Scientist: The target is an AlpA family phage regulatory protein from Gammaproteobacteria: MNDELFEKRAGILKLYGEEERLISETERCRRTGISRTTWWRMQKAGETPPASSVGKGKARWLLSDILLWINTLSKS

The starting antibody Fv, with heavy (HC) and light (LC) chains each numbered sequentially, is: VH: QVQLVQSGAEVKKPGASVKVSCKAFGYTFTDYLIHWVRQAPGQGLEWVGWIDPDDGRIRYAQKFQGRVTMTRDTSISTAYMELSRLRSDDTAVYYCARMDYNGNVFFDSWGQGTMVTVSS VL: DIQMTQSPSSVSASVGDRVTIACQASQYVFGRYNWYQQRPGKAPQLLIYAISTLASGVPSRFSGSGSGTDFTLTINSLQPEDFATYYCQQAYLGTLTFGGGTKLEIK

Predicted starting complex, target first:
């Protein structure tokens, strides 16, 4: 098990008062403030966290990855 | 079969510019980013930047900001990298590479490389 | 910019040996770690992506592992064709950085 990655994910979830889960495109959009079209172009360029490989037509992300990503952007 | 074919070797003097081309075959050119990576003789790989051929969006490594320009011509499926104000330490093989984007980001195809030599 | 520290810079080994190459990123990169093999005079080729997934056609003697910022490439039972230079790569947030490379030489 990756202890360092697990701890970063657990830490960011604790900071936000959240539990780990897969989030939908709608929730990803709400949390990031980035349109679906813009997000899709960013994904093509590798600028976003990786999406889960779950099910065709249903893009999902780990909440912790989105939260870490948001915090990385605010620090750069 | 996916193939990236680059222009031939170039010899330049300090202060000049060089423009290297990368022609894509075997896939829809606008669907995948083209990256540029260079390698000085006996040295490691250094990322220069990328272009999205679909809309021309670019990203450059900070080291090259202000000296590199990446463009493309979608009518001939060709990407270009131009490096200006050349210095001797720009001597390198310049590669183009296609980035596979399918949930993971990696270079799945590379051009053959273009040697650019900068000497007085 | 994310720094990639790759070690060792070179290793001398014999056919049949096991070799491990290490790479460390300066910050978290969402599991976007790749390994490339470069034979002399050739362009690099993808070896491993997403930490541990072998690229198509790569023999099972190659394996990748890692966690957080620490990643390894292992070659079990070296073959003559494995003597090459190996590069790790991170692909975080639309920028890319390569490790300094590890030259694997025949003893």
């Amino acid at each position: 098990m990756n202890d360092e990655l697990f701890e970063k994910r657990a830490g960011i979830l604790k900071l936000y008062g959240e539990e780990e889960r897969l989030i939908s495109e709608t929730e990803r959009c709400r949390r990031t403030g980035i349109s679906r079209t813009t997000w899709w172009r960013m994904q093509k360029a590798g600028e976003t966290p990786p999406a889960s490989s779950v099910g065709k037509g249903k893009a999902r992300w780990l909440l912790s990855d989105i939260l870490l990503w948001i915090n990385t952007l605010s620090k750069s | 079969q996916v193939q990236l074919v680059q222009s031939g070797a170039e010899v330049k003097k300090p202060g000049a510019s060089v423009k290297v081309s990368c022609k894509a075959f075997g896939y829809t050119f606008t669907d995948y980013l083209i990256h540029w990576v260079r390698q000085a003789p006996g040295q490691g790989l250094e990322w220069v930047g990328w272009i999205d051929p679909d809309d021309g969006r670019i990203r450059y490594a900070q080291k090259f900001q202000g000296r590199v320009t990446m463009t493309r011509d979608t009518s001939i499926s060709t990407a270009y990298m131009e490096l200006s104000r050349l210095r001797s330490d720009d001597t390198a093989v310049y590669y183009c590479a296609r980035m596979d984007y399918n949930g993971n980001v990696f270079f799945d195809s590379w051009g053959q490389g273009t040697m650019v030599t900068v000497s007085s | 910019d994310i720094q990639m520290t790759q070690s060792p810079s070179s290793v001398s080994a014999s056919v049949g040996d096991r070799v491990t190459i290490a790479c460390q990123a300066s910050q978290y990169v969402f599991g976007r770690y790749n390994w490339y093999q470069q034979r002399p005079g050739k362009a690099p080729q993808l070896l491993i992506y997403a930490i541990s997934t072998l690229a198509s056609g790569v023999p099972s003697r190659f394996s990748g592992s890692g966690s957080g910022t620490d990643f390894t490439l292992t070659i079990n039972s070296l073959q003559p064709e494995d003597f090459a230079t190996y590069y790790c790569q991170q692909a975080y947030l639309g920028t890319l950085t390569f490790g300094g490379g590890t030259k694997l030489e025949i003893k």

Colleague: All structures and binding outcomes here are computed predictions, not measurements.

Scientist: What does LC R32H, in CDR-L1, do to the starting template?

Colleague: It is predicted to be harmless, and the template stays. The arginine hydrogen-bonds to the backbone of target G46 and T48 and rests against P50, while histidine keeps only the P50 contact. HC T30 and LC F30 also lose contacts, but HC G103 gains a backbone hydrogen bond with target A51 and HC V105 settles against target G46. These changes may offset each other.

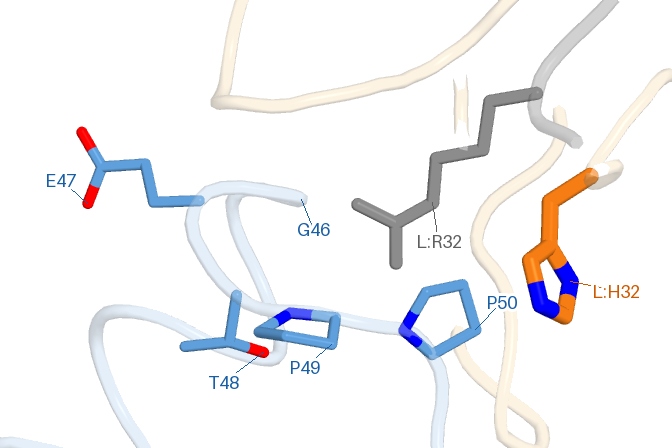
LC R32H beside target G46, T48 and P50, with the old side chain gray, the new one orange and target residues blue. The close-ups each come from a single predicted structure, whose polar contacts are dashed; some don't hold up in repeat predictions, and the text doesn't count them.

Scientist: What about LC Y92F, in CDR-L3?

Colleague: This mutation is also predicted to be harmless, and it is not kept. The tyrosine only grazes target G46, whereas phenylalanine, lacking the hydroxyl, lies against target W69. Meanwhile HC R57 leans onto target R41 and loses its salt bridge to target E47, so the contacts shift without a net benefit.

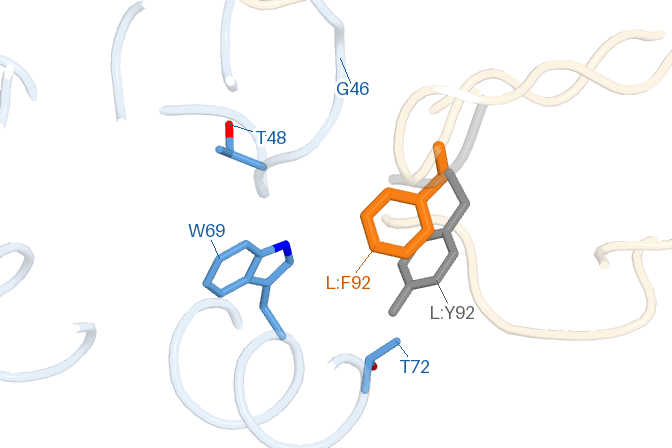
LC Y92F with target G46, T48, W69 and T72.

Scientist: How does HC W50I, in CDR-H2, fare?

Colleague: It is predicted to be very harmful. The tryptophan lies against target A45 and E47, and with isoleucine the antibody cannot be placed reliably on the target. A smaller, branched side chain probably cannot cover the surface that the broad indole ring does.

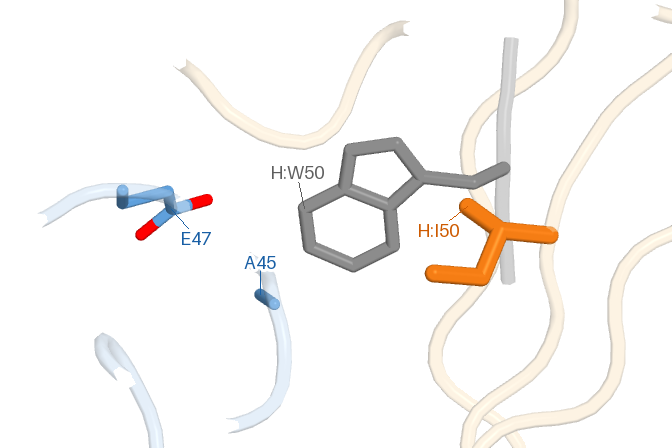
HC W50I with target A45 and E47.

Scientist: And HC D52L, in the same loop?

Colleague: The prediction is that it is severely harmful. The aspartate sits against target K44 and forms a salt bridge with it, while the leucine design has no dependable binding arrangement. Leucine is similar in shape but uncharged, which suggests that the lysine needs a negative partner here.

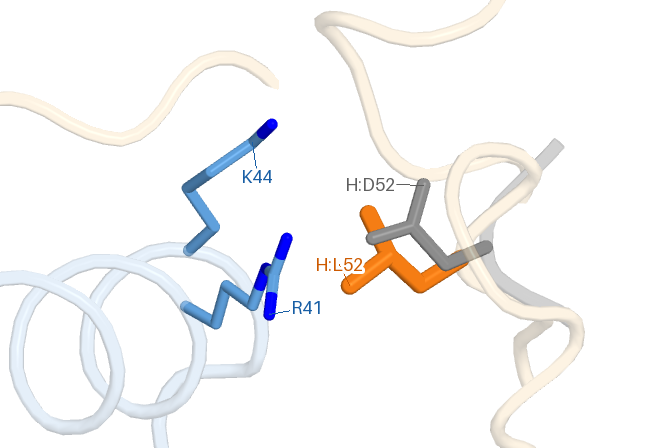
HC D52L with target R41 and K44.

Scientist: What happens with LC Y92H, in CDR-L3?

Colleague: It is predicted to be helpful, and this design becomes the template. Histidine gives up the tyrosine's faint touch on target G46 and makes no lasting contact of its own, so the contacts do not explain the gain. Since phenylalanine makes no difference here, a smaller, polar ring may simply suit the loop better.

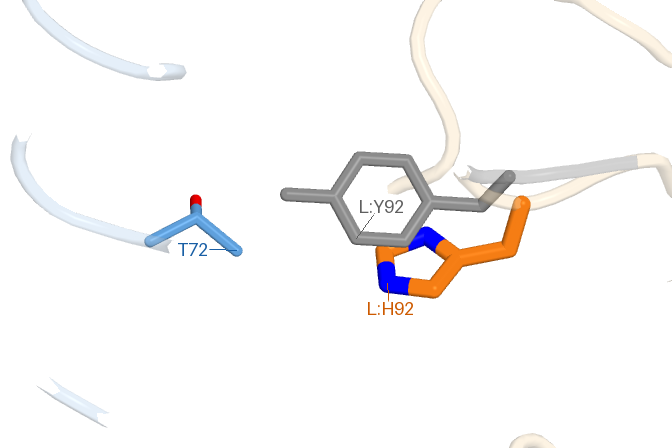
LC Y92H with target T72.

Scientist: With LC H92 in place, what does LC Y33L do in CDR-L1?

Colleague: That one is predicted to be harmful, so the tyrosine stays. Neither residue engages the target consistently, leaving no direct explanation. The aromatic ring may support the neighbouring binding loops from within the antibody in a way leucine cannot.

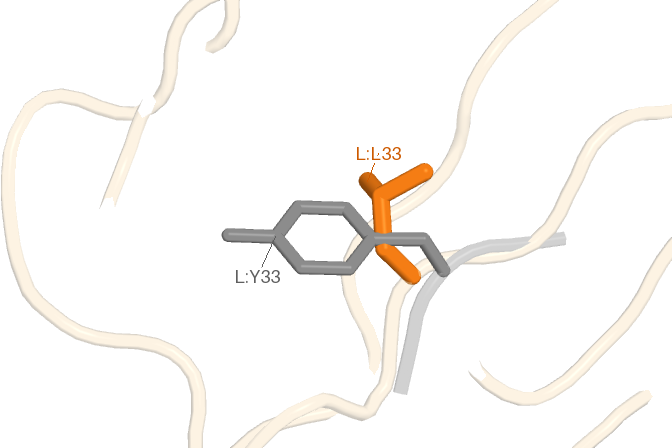
LC Y33L, with no target residue near enough to be drawn.

Scientist: How about HC V105G/LC R32H, spanning CDR-H3 and CDR-L1?

Colleague: Together they are predicted to be harmful, and neither is kept. In the template, HC V105 brushes target G46, and LC R32 hydrogen-bonds to the target backbone at G46 and T48 and touches P50. The new complex is too uncertain to read contacts from. Because LC R32H alone is harmless in the starting design, suspicion falls on glycine loosening CDR-H3, but that mutation is not seen on its own.

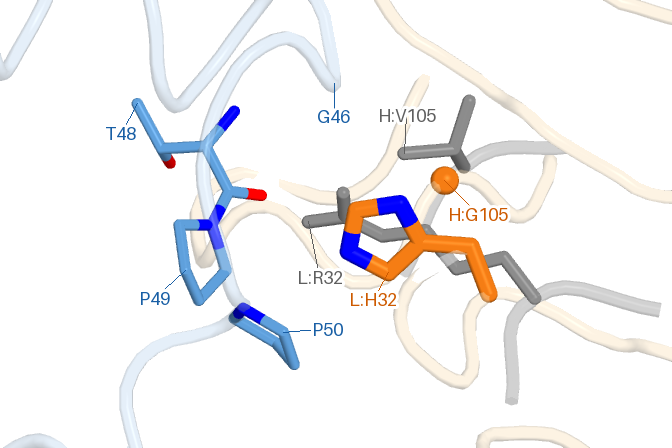
HC V105G/LC R32H with target G46, T48, P49 and P50.

Scientist: What does LC F30K, in CDR-L1, do?

Colleague: It is predicted to be strongly harmful. The phenylalanine nestles against target P49, P50, D65 and W69, and the lysine design finds no reliable placement. Although lysine could in principle pair with D65, the prolines and tryptophan make this patch largely nonpolar, so it probably accommodates a charge poorly.

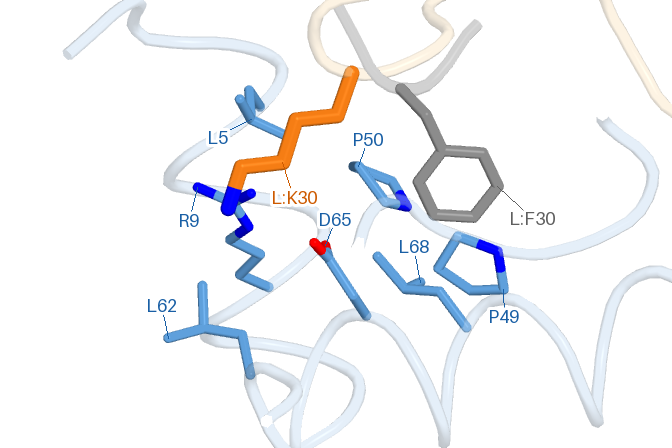
LC F30K laid onto the template's pose, with target residues including P49, P50, D65 and L68.

Scientist: And LC Y28F, nearby in that loop?

Colleague: Harmless is the prediction, and the template keeps its tyrosine. Both rings rest against target L5 and K8. In this template, the ring appears to provide the contact, with little contribution from the hydroxyl.

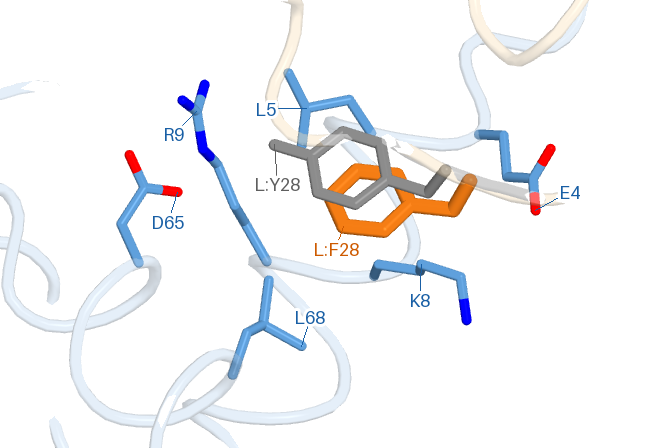
LC Y28F with target residues including L5, K8, R9 and D65.

Scientist: What comes of HC Y32W, in CDR-H1?

Colleague: This mutation is predicted to be harmful. Either ring only skims target K44, but elsewhere HC R57 trades its salt bridge to target E47 for packing against R41, and LC R32 loses contact with target P50. The bulkier ring may disturb the fit indirectly. The same HC R57 shift accompanies the harmless LC Y92F, so it is unlikely to be the whole cause.

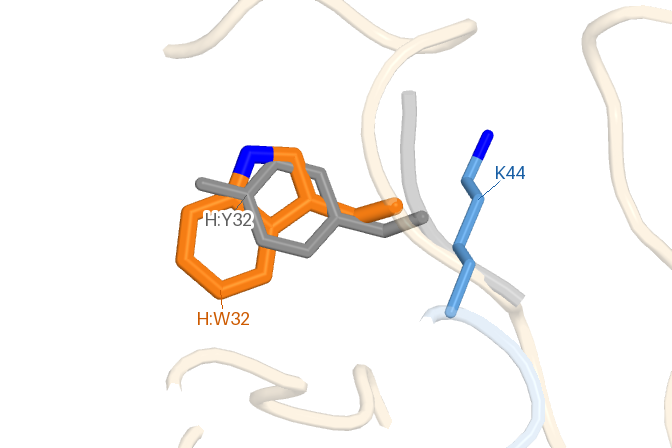
HC Y32W with target K44.

Scientist: Back in CDR-L1, how does LC F30W compare with the template?

Colleague: It is predicted to be harmless, and is not carried forward. Tryptophan retains the contacts with target P49, P50 and D65, loses W69, reaches L5 and adds a hydrogen bond to D65. The patch seems to accept a larger aromatic ring, though the added bond brings no overall advantage.

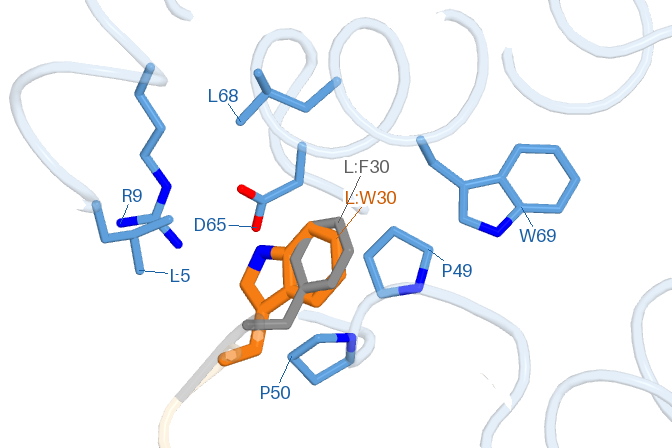
LC F30W with target residues including L5, P49, P50, D65 and W69.

Scientist: What about HC Y101F/LC F30R, in CDR-H3 and CDR-L1?

Colleague: The pair is predicted to be very harmful. In the template, HC Y101 lies against target K44 and LC F30 covers the patch around target P49 and W69. No trustworthy complex emerges after the change. Arginine plausibly causes the same trouble as lysine at LC position 30, though a cost from removing the HC tyrosine's hydroxyl cannot be excluded.

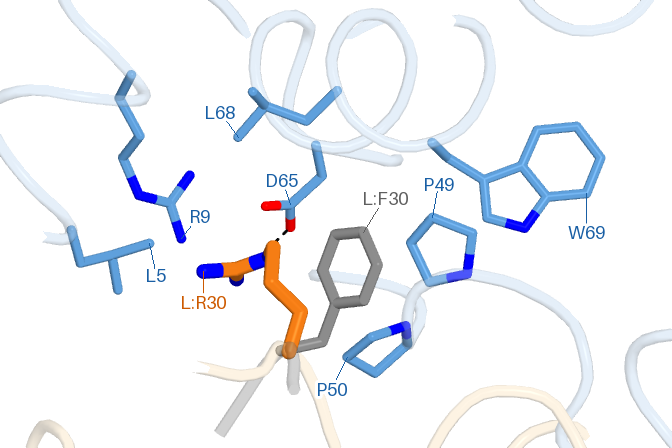
LC F30R with target residues including P49, P50, D65 and W69.

Scientist: And HC D100F/LC R32H, in those same loops?

Colleague: This combination is predicted to be helpful, and both mutations join the template. HC position 100 has no persistent target contact as either residue. LC H32 keeps the hydrogen bond to the target T48 backbone and the P50 contact, but drops the bond to G46. Elsewhere, HC G103 gains a backbone hydrogen bond with target A51, HC V105 meets target G46, and LC Y28 hydrogen-bonds to target D65, while HC T30 loses its bond to target K44.

The HC G103 and V105 contacts also appear with LC R32H alone, without a benefit. The phenylalanine may help shape CDR-H3, but no design isolates it, so the credit belongs to the pair.

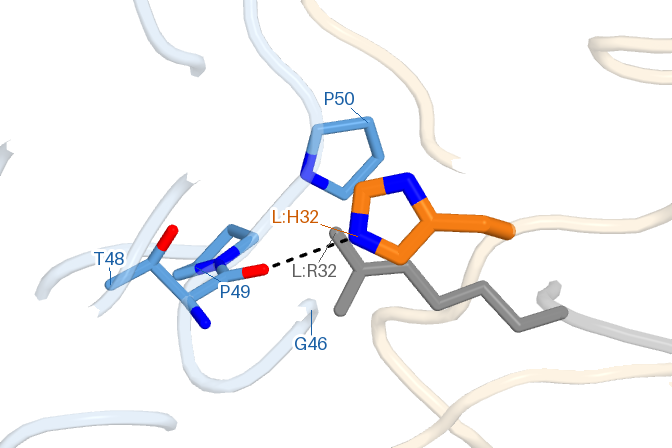
LC R32H with target G46, T48, P49 and P50.

Scientist: On that template, what does LC V29G do in CDR-L1?

Colleague: It is predicted to be helpful, and the template takes up the glycine. Neither residue holds a contact with the target, so the reason is not evident. Glycine allows backbone angles that valine disfavours, which might let the flanking LC Y28 and F30 sit more comfortably.

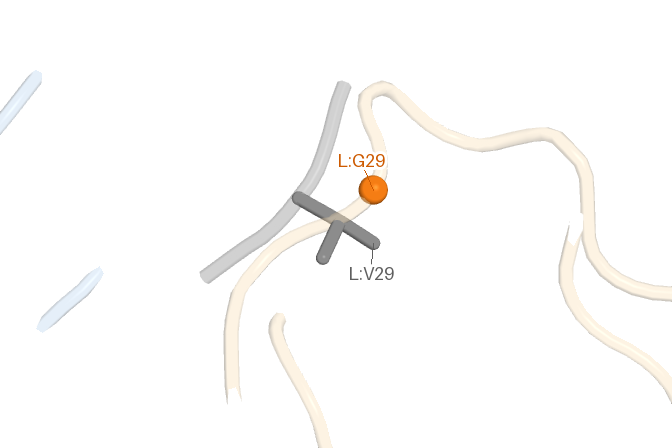
LC V29G, with no target residue within drawing distance.

Scientist: How does LC F30L, next to that glycine, fare?

Colleague: The swap is predicted to be harmless, and the template is unchanged. Phenylalanine now touches target P49, D65, L68 and W69. Leucine keeps all but P49, and LC L93 gains a backbone hydrogen bond with target G46. With leucine and tryptophan tolerated, and the lysine and arginine designs faring badly, hydrophobic character seems to matter more here than an aromatic ring.

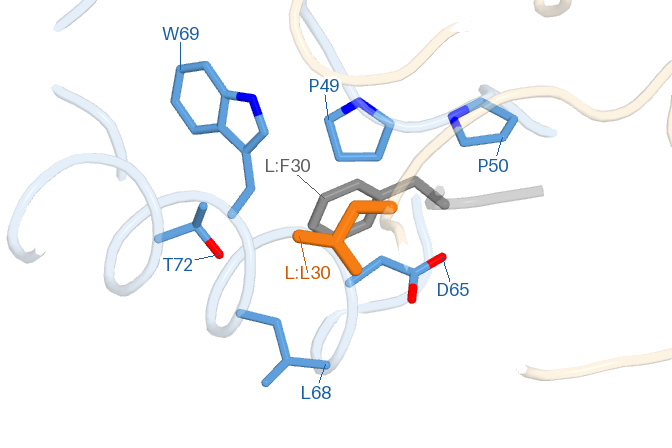
LC F30L with target residues including P49, D65, L68 and W69.

Scientist: What happens with HC D55W/LC G94K, in CDR-H2 and CDR-L3?

Colleague: They are predicted to be highly harmful together, and are not adopted. HC W55 still touches target R41 but cannot form the aspartate's salt bridge. LC K94 loses the glycine's backbone hydrogen bond with target G46 and only grazes E47. HC R57 also loses its hydrogen bond to the target R41 backbone. Both sites give up polar interactions, so either mutation or both could be responsible.

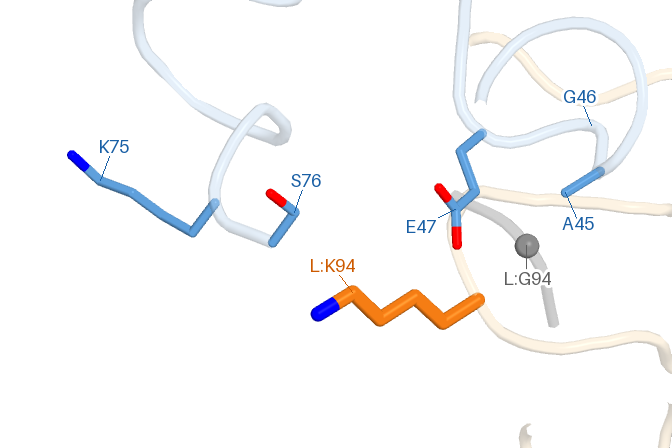
LC G94K with target residues including A45, G46 and E47.

Scientist: Which design ranks best overall?

Colleague: The one carrying HC D100F with LC V29G/R32H/Y92H. Its predicted binding is far better than that of the start, and its modelled interface is moderately confident. Its sequence is: VH: QVQLVQSGAEVKKPGASVKVSCKAFGYTFTDYLIHWVRQAPGQGLEWVGWIDPDDGRIRYAQKFQGRVTMTRDTSISTAYMELSRLRSDDTAVYYCARMFYNGNVFFDSWGQGTMVTVSS VL: DIQMTQSPSSVSASVGDRVTIACQASQYGFGHYNWYQQRPGKAPQLLIYAISTLASGVPSRFSGSGSGTDFTLTINSLQPEDFATYYCQQAHLGTLTFGGGTKLEIK

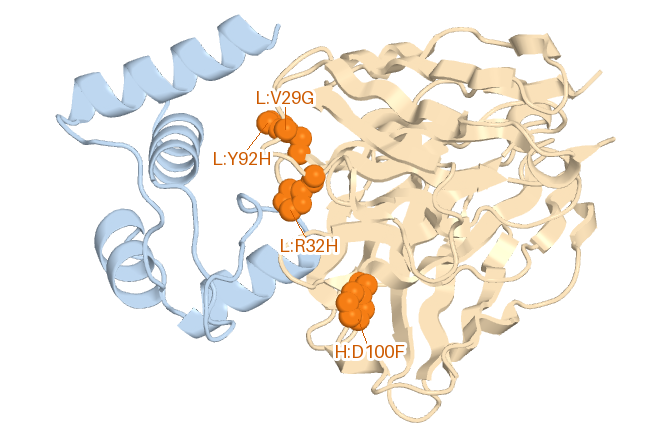
The whole final complex, with the target pale blue, the binder pale orange and the side chains that differ from the start as orange spheres.

Scientist: So what does this target want from a binder?

Colleague: The predictions favor complementary charges around the end of the target helix bearing R41 and K44. HC D55 and D52, respectively, pair with those residues, while HC R57 and R59 meet target E47. They also favor a broad aromatic ring at HC position 50, against target A45, and a hydrophobic side chain at LC position 30, facing the patch around target P49, L68 and W69. The target's G46 to A51 loop offers backbone hydrogen bonds, taken up by LC G94, LC H32 and HC G103.

Behind those contacts, the predictions prefer histidine at LC 92, glycine at LC 29, and HC F100 together with LC H32, while keeping the tyrosines at LC 33 and HC 32. They argue against a positive charge at LC 30, shrinking HC W50 or making HC D52 nonpolar, and against the combinations that replace HC D55 and LC G94 or strip the side chain from HC V105.